# Mutating a nanobody against a Geobacillus DUF2642 protein

The target was a DUF2642 domain-containing protein from Geobacillus: MDFAATFEEQLRRLIGETLQVATDNNLIEGQLTDVEDGTIEIQAEAGGYERETRTVLIPLTAVNFVREV

The starting nanobody, numbered sequentially along its chain, was: QVQLVESGGGSVQAGGSLRLSCAASGKTSNIFVVGWFRQAPGKEREGVAALVPKTGSAYYADSVKGRFTVSLDNAKNTVYLQMNSLKPEDTALYYCAAVEAFYRDLSDPKIYAYWGQGTQVTVSA

A model of the two together, with the target as the first chain:
Amino acid sequence: MDFAATFEEQLRRLIGETLQVATDNNLIEGQLTDVEDGTIEIQAEAGGYERETRTVLIPLTAVNFVREV
Amino acid sequence: QVQLVESGGGSVQAGGSLRLSCAASGKTSNIFVVGWFRQAPGKEREGVAALVPKTGSAYYADSVKGRFTVSLDNAKNTVYLQMNSLKPEDTALYYCAAVEAFYRDLSDPKIYAYWGQGTQVTVSA
Repeated sequence: MDFAATFEEQLRRLIGETLQVATDNNLIEGQLTDVEDGTIEIQAEAGGYERETRTVLIPLTAVNFVREV
Repeated sequence: QVQLVESGGGSVQAGGSLRLSCAASGKTSNIFVVGWFRQAPGKEREGVAALVPKTGSAYYADSVKGRFTVSLDNAKNTVYLQMNSLKPEDTALYYCAAVEAFYRDLSDPKIYAYWGQGTQVTVSA
């Protein structure tokens, strides 16, 4: 890879990881499950005391950074 | 807090090789990216290479691609920059830097939170 590689290509290397994804107003925590067509797919907990998950789709243009949990 | 210390700089003739080291200490478990930067006199600091320790992904500036290689020794908490086929244009003060997140532009020095003091590389014709 080089610095010219797109952010999408860089994030594909992180598929499978549990990450925090930062947008302007939110911090979304979950497993990165797909990166395609300018969108990332996160399996996030829906909240509450039950172990529920939901799919969150985030445009790459909305992602400021990602980091480890 | 993370402390970074570069070493391995020196003088070499064109075509030669050097290996720089960036030893990290302190709370290093949260480091997501380590970058190498360089600054020649009178010029702005520029990105040379970056490494994501978790995945082993490496990134290079076009001017060094194919000549420089980054690598990691986890046991020593040390990132290396192997510099081959050195040119006089590679003469600069080299810095390592680190940050705790993966940002869109890894070549931008403004995203890095921790910096070493630098090590000089001089390449003579």

All structures and binding effects here are computed predictions, not experimental findings.

## CDR2 and CDR3

The first mutant, T55→S + E100→A, was predicted to bind less avidly than the starting design. Binder T55 had only grazed target R13 and L14, and binder E100 had only grazed target R67. The mutant could not be placed confidently on the target, a result those faint contacts did not explain.

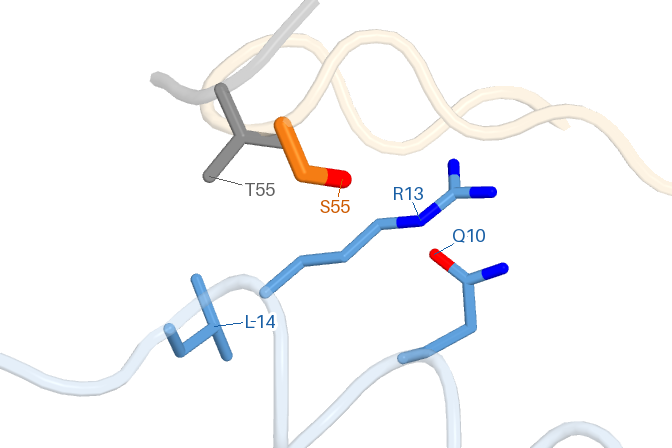
T55→S near target Q10, R13 and L14, with the old side chain gray, the new one orange and target residues blue. Only one of the repeated predictions is pictured each time, with dashes for its possible hydrogen bonds; a bond that most other predictions lack is treated as absent in the text.

Y59→N + R104→P was predicted to be strongly affinity-enhancing, and both mutations were carried forward. In CDR2, Y59 had lain against target M1, D2, F3 and Q10; the smaller asparagine kept F3 and hydrogen-bonded to target T6. In CDR3, proline gave up arginine's hydrogen bonds to the target backbone at L60 and V63 but still touched target F7. Binder T55 also settled against target R13. Proline may have stiffened the loop, though neither mutation was tested alone.

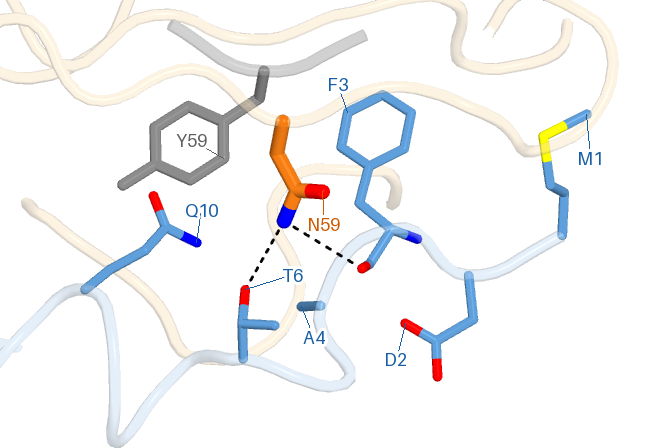
Y59→N near target M1, D2, F3, T6 and Q10.

N59→T + P104→E appeared in the model to impair binding severely relative to the best design so far. It replaced side chains that met target F3, T6 and F7, and no reliable complex emerged. A charged glutamate may have suited the aromatic F7 poorly.

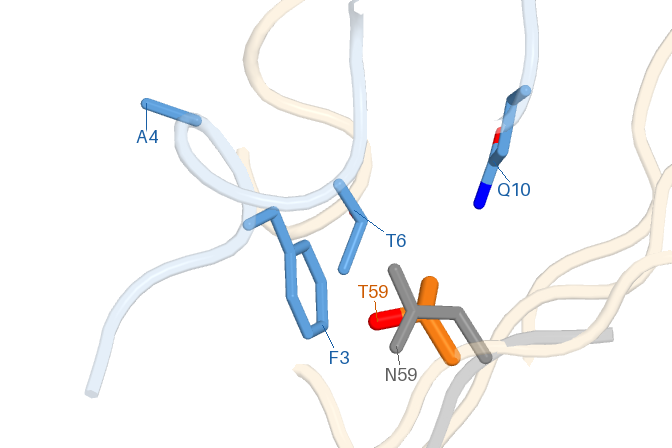
N59→T near target F3, A4, T6 and Q10.

## CDR3 and the target's phenylalanines

Compared with the best design so far, the binder carrying Y103→A showed a large predicted loss of affinity. Y103 had rested against target F65, and the mutant had no dependable binding geometry. A methyl group probably could not replace the ring's contact surface.

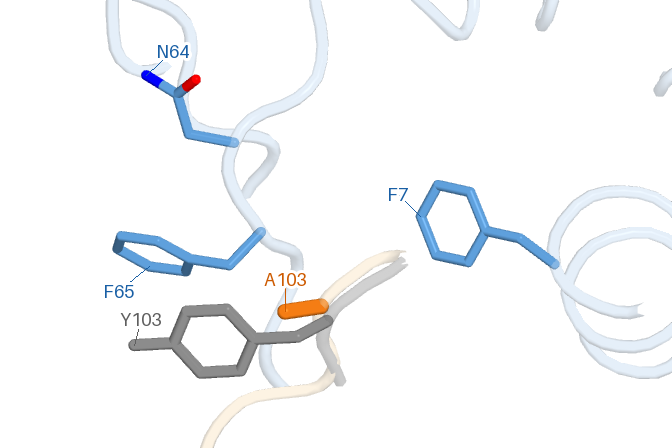
Y103→A near target F7, N64 and F65.

The binder with Y103→V + L106→Y was expected to bind far less avidly than the best design so far. The partner of target F65 shrank while a partner of target F3 grew, leaving the binder's placement uncertain. Lost packing, crowding or both could have been responsible.

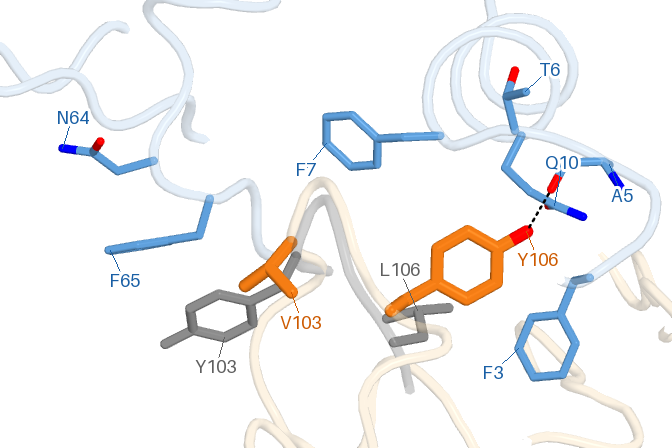
Y103→V + L106→Y near target F3, F7 and F65.

F102→W was computed to be sharply affinity-lowering. Binder F102 had sat among target F7, Q10, L11, L14 and V66, its backbone hydrogen-bonded to that of V66. No convincing complex formed with tryptophan, whose double ring was perhaps too big for this pocket between helix and strand.

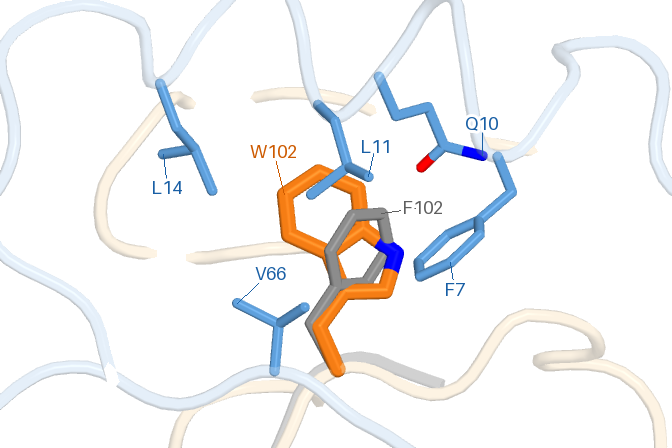
F102→W near target F7, Q10, L11, L14 and V66.

S107→T appeared to have essentially no effect on modelled binding and was not kept. Serine had touched target F3 and hydrogen-bonded to the backbone of target M1. Threonine made no lasting contact, but binder N59 gained a hydrogen bond to the backbone of target A4, possibly compensating.

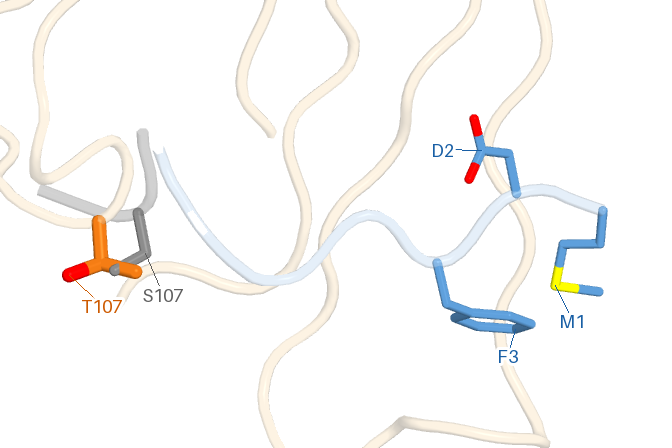
S107→T near target M1, D2 and F3.

## CDR1 and the pocket between helix and strand

Against the best design so far, F32→N showed a steep drop in predicted affinity. The CDR1 phenylalanine had covered target L14, L19, R67 and E68, whereas asparagine scarcely reached E68. Binder K54, T55 and F102 also lost packing against target E17, L14 and F7, respectively, suggesting that the ring helped seat the other loops.

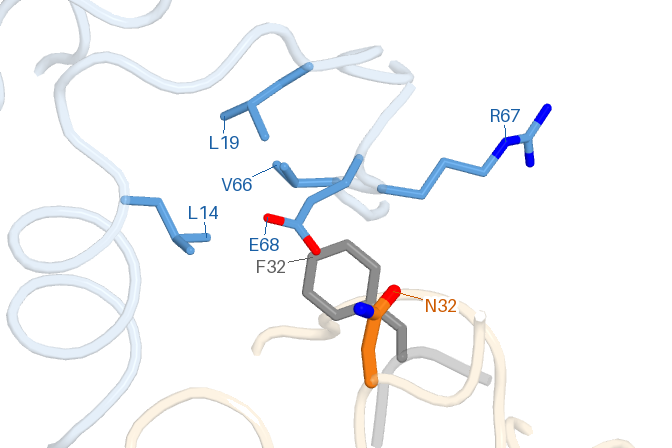
F32→N near target L14, L19, R67 and E68.

The F102→R mutant was predicted to bind much less avidly than the best design so far. Phenylalanine had filled the largely hydrophobic pocket by target L11 and V66, while arginine yielded no trustworthy structure. Burying a charge there was probably costly.

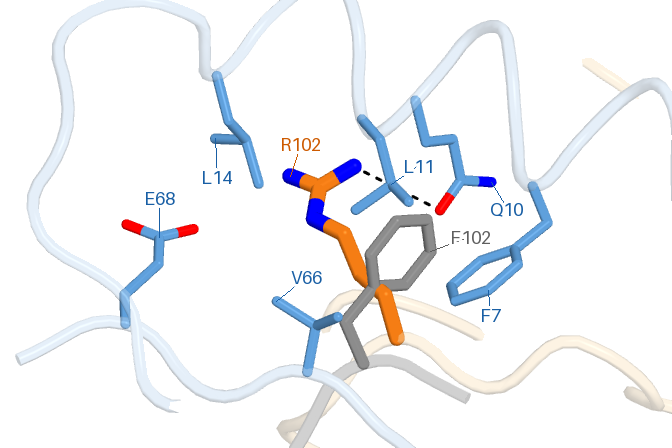
F102→R near target F7, L11, L14, V66 and E68.

A101→P + F102→W came out as strongly affinity-lowering in the predictions. Binder A101 had touched target F65, next to the pocket, and the mutant's position was unresolved. Tryptophan alone had already caused a large loss, so proline's effect could not be read.

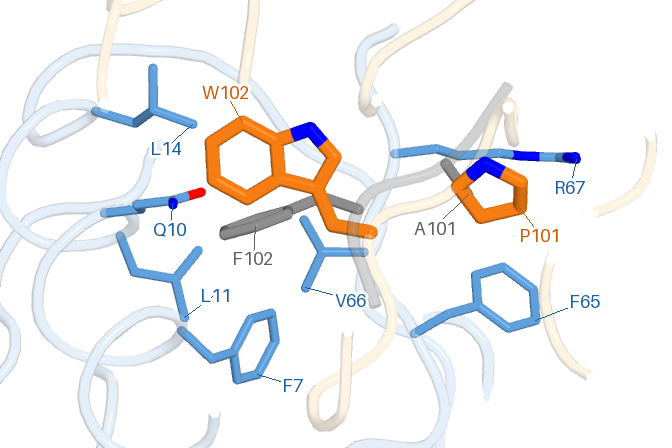
A101→P + F102→W near target F7, L11, L14, F65 and V66.

K54→H + F102→I appeared to leave computed binding about unchanged and was not carried forward. Lysine's salt bridges to target E17 and E68 gave way to histidine's packing and hydrogen bond with E17. Isoleucine kept the backbone bond to target V66 but packed only against target F7, while binder S57 gained a hydrogen bond to target Q10. The pocket seemed to tolerate an aliphatic residue, though the mutations may have offset each other.

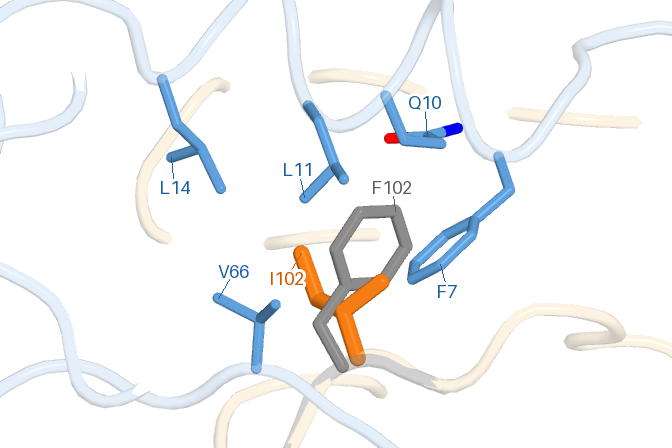
F102→I near target F7, Q10, L11, L14 and V66.

## CDR2 and the target's charged residues

Relative to the best design so far, A50→L + S57→R showed a large loss of predicted affinity. A50 had contacted target F3, and S57 had packed against and hydrogen-bonded to target R13. The mutant found no clear docking position. Leucine may have crowded F3, or arginine may have repelled R13.

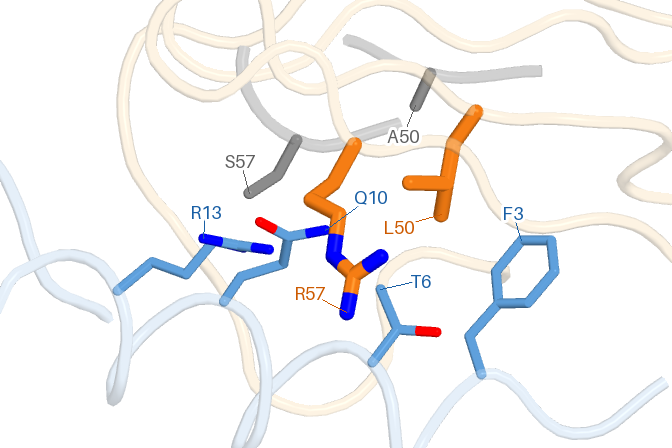
A50→L + S57→R near target F3, T6, Q10 and R13.

The binder with K54→D was expected to bind less avidly than the best design so far. Reversing the charge removed the salt bridges to target E17 and E68 and put a like charge beside E68, the likely cause. Binder T55 also lost its packing against target R13 and L14. New contacts from binder S57 to target Q10 and binder N59 to target A5 apparently did not make up the difference.

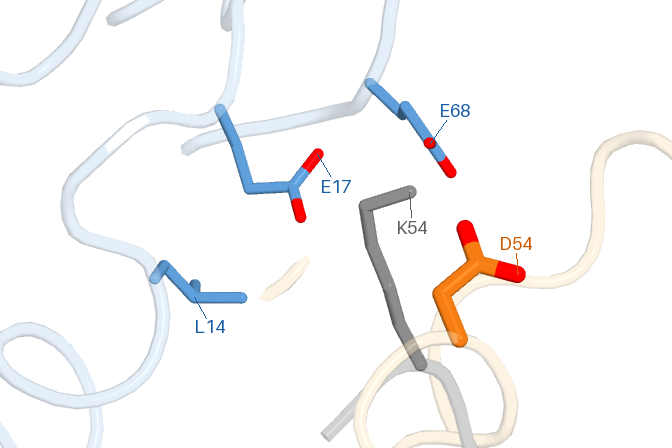
K54→D near target L14, E17 and E68.

S57→G was predicted to be affinity-enhancing and joined N59 and P104 in the best design so far. Serine's hydrogen bond and packing with target R13 disappeared, and glycine only brushed target Q10 and R13. The contacts did not explain the gain; glycine may have allowed a more relaxed loop shape.

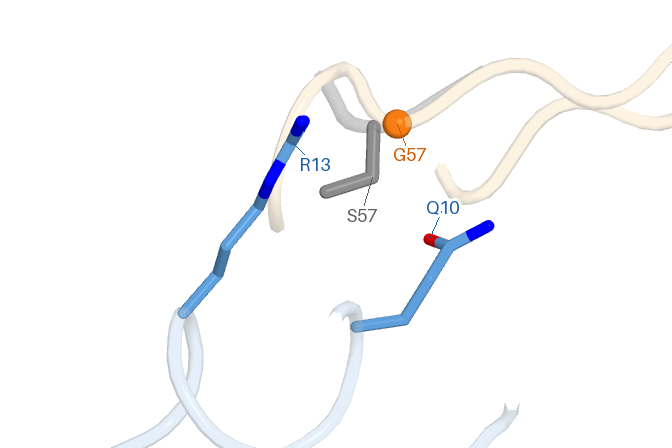
S57→G near target Q10 and R13.

## CDR1 and CDR3 around target L14

F32→D + E100→Y appeared to impair modelled binding badly. F32 had lain across target L14, R67 and E68, whereas aspartate brought a negative charge close to E68. Tyrosine, like the glutamate before it, hardly reached R67. Binder T55 lost contact with L14, and binder F102 traded target F7 and Q10 for E68. The resemblance to F32→N pointed to the missing ring, although tyrosine could have contributed.

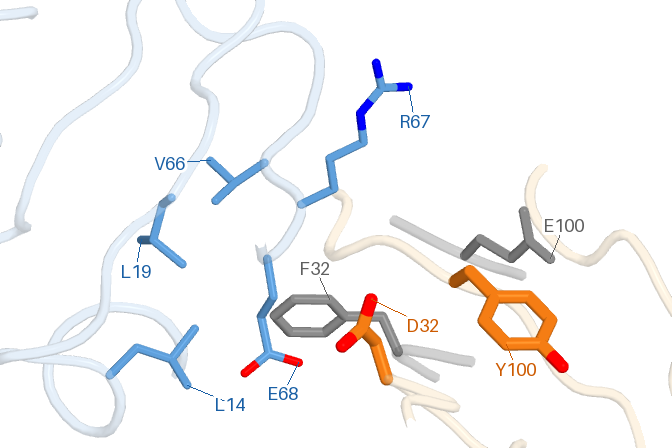
F32→D + E100→Y near target L14, L19, R67 and E68.

In comparison to the best design so far, the binder carrying F102→L showed a gain in predicted affinity, and the mutation was kept. Leucine lost phenylalanine's contact with target L14 but retained target F7, Q10, L11 and V66, including the backbone hydrogen bond. A smaller, more flexible hydrophobic side chain may have fitted the pocket more comfortably.

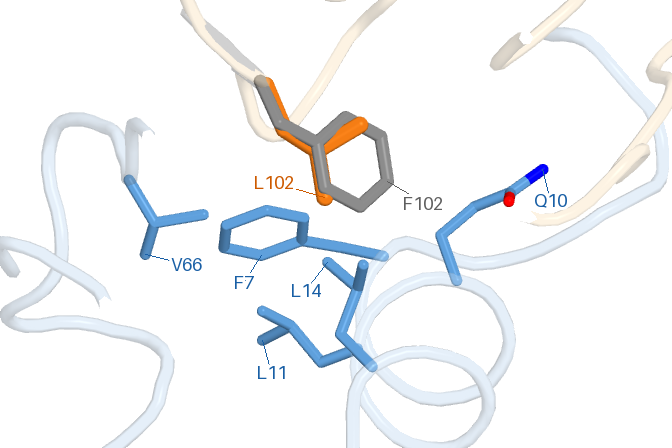
F102→L near target F7, Q10, L11, L14 and V66.

## The whole interface

The best design overall carried S57→G + Y59→N + F102→L + R104→P. It had a confidently modelled interface and was predicted to bind far better than the start.

Its sequence was: QVQLVESGGGSVQAGGSLRLSCAASGKTSNIFVVGWFRQAPGKEREGVAALVPKTGGANYADSVKGRFTVSLDNAKNTVYLQMNSLKPEDTALYYCAAVEALYPDLSDPKIYAYWGQGTQVTVSA

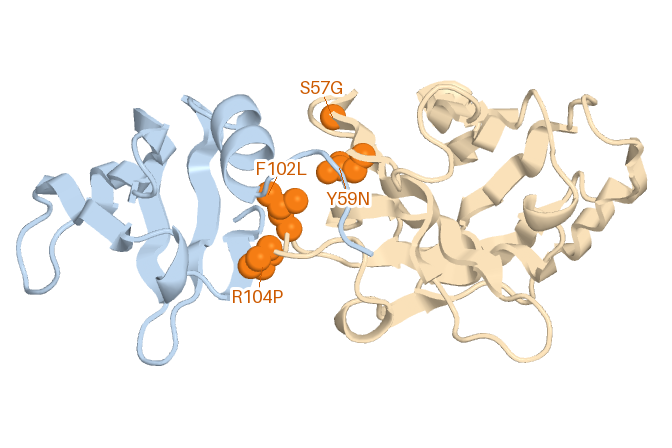
The final complex, with the target pale blue, the binder pale orange and side chains that differ from the start as orange spheres.

The predictions favored a largely hydrophobic interface built on binder positions 32, 102 and 103. They preferred phenylalanine at 32 over target L14, R67 and E68, and tyrosine at 103 against target F65. At 102 they favored a medium-sized hydrophobic residue, leucine above the others tried, with its backbone bonded to target V66.

Around that core, they favored lysine at binder position 54 facing target E17 and E68, glycine at 57, and the pairing of asparagine at 59 with proline at 104. Binder A50 and L106 stayed against target F3; larger replacements fared poorly, though only double mutants tested them. The clearest things to avoid were tryptophan or arginine at 102, a small polar residue at 32, loss of the ring at 103, and a negative charge beside target E68.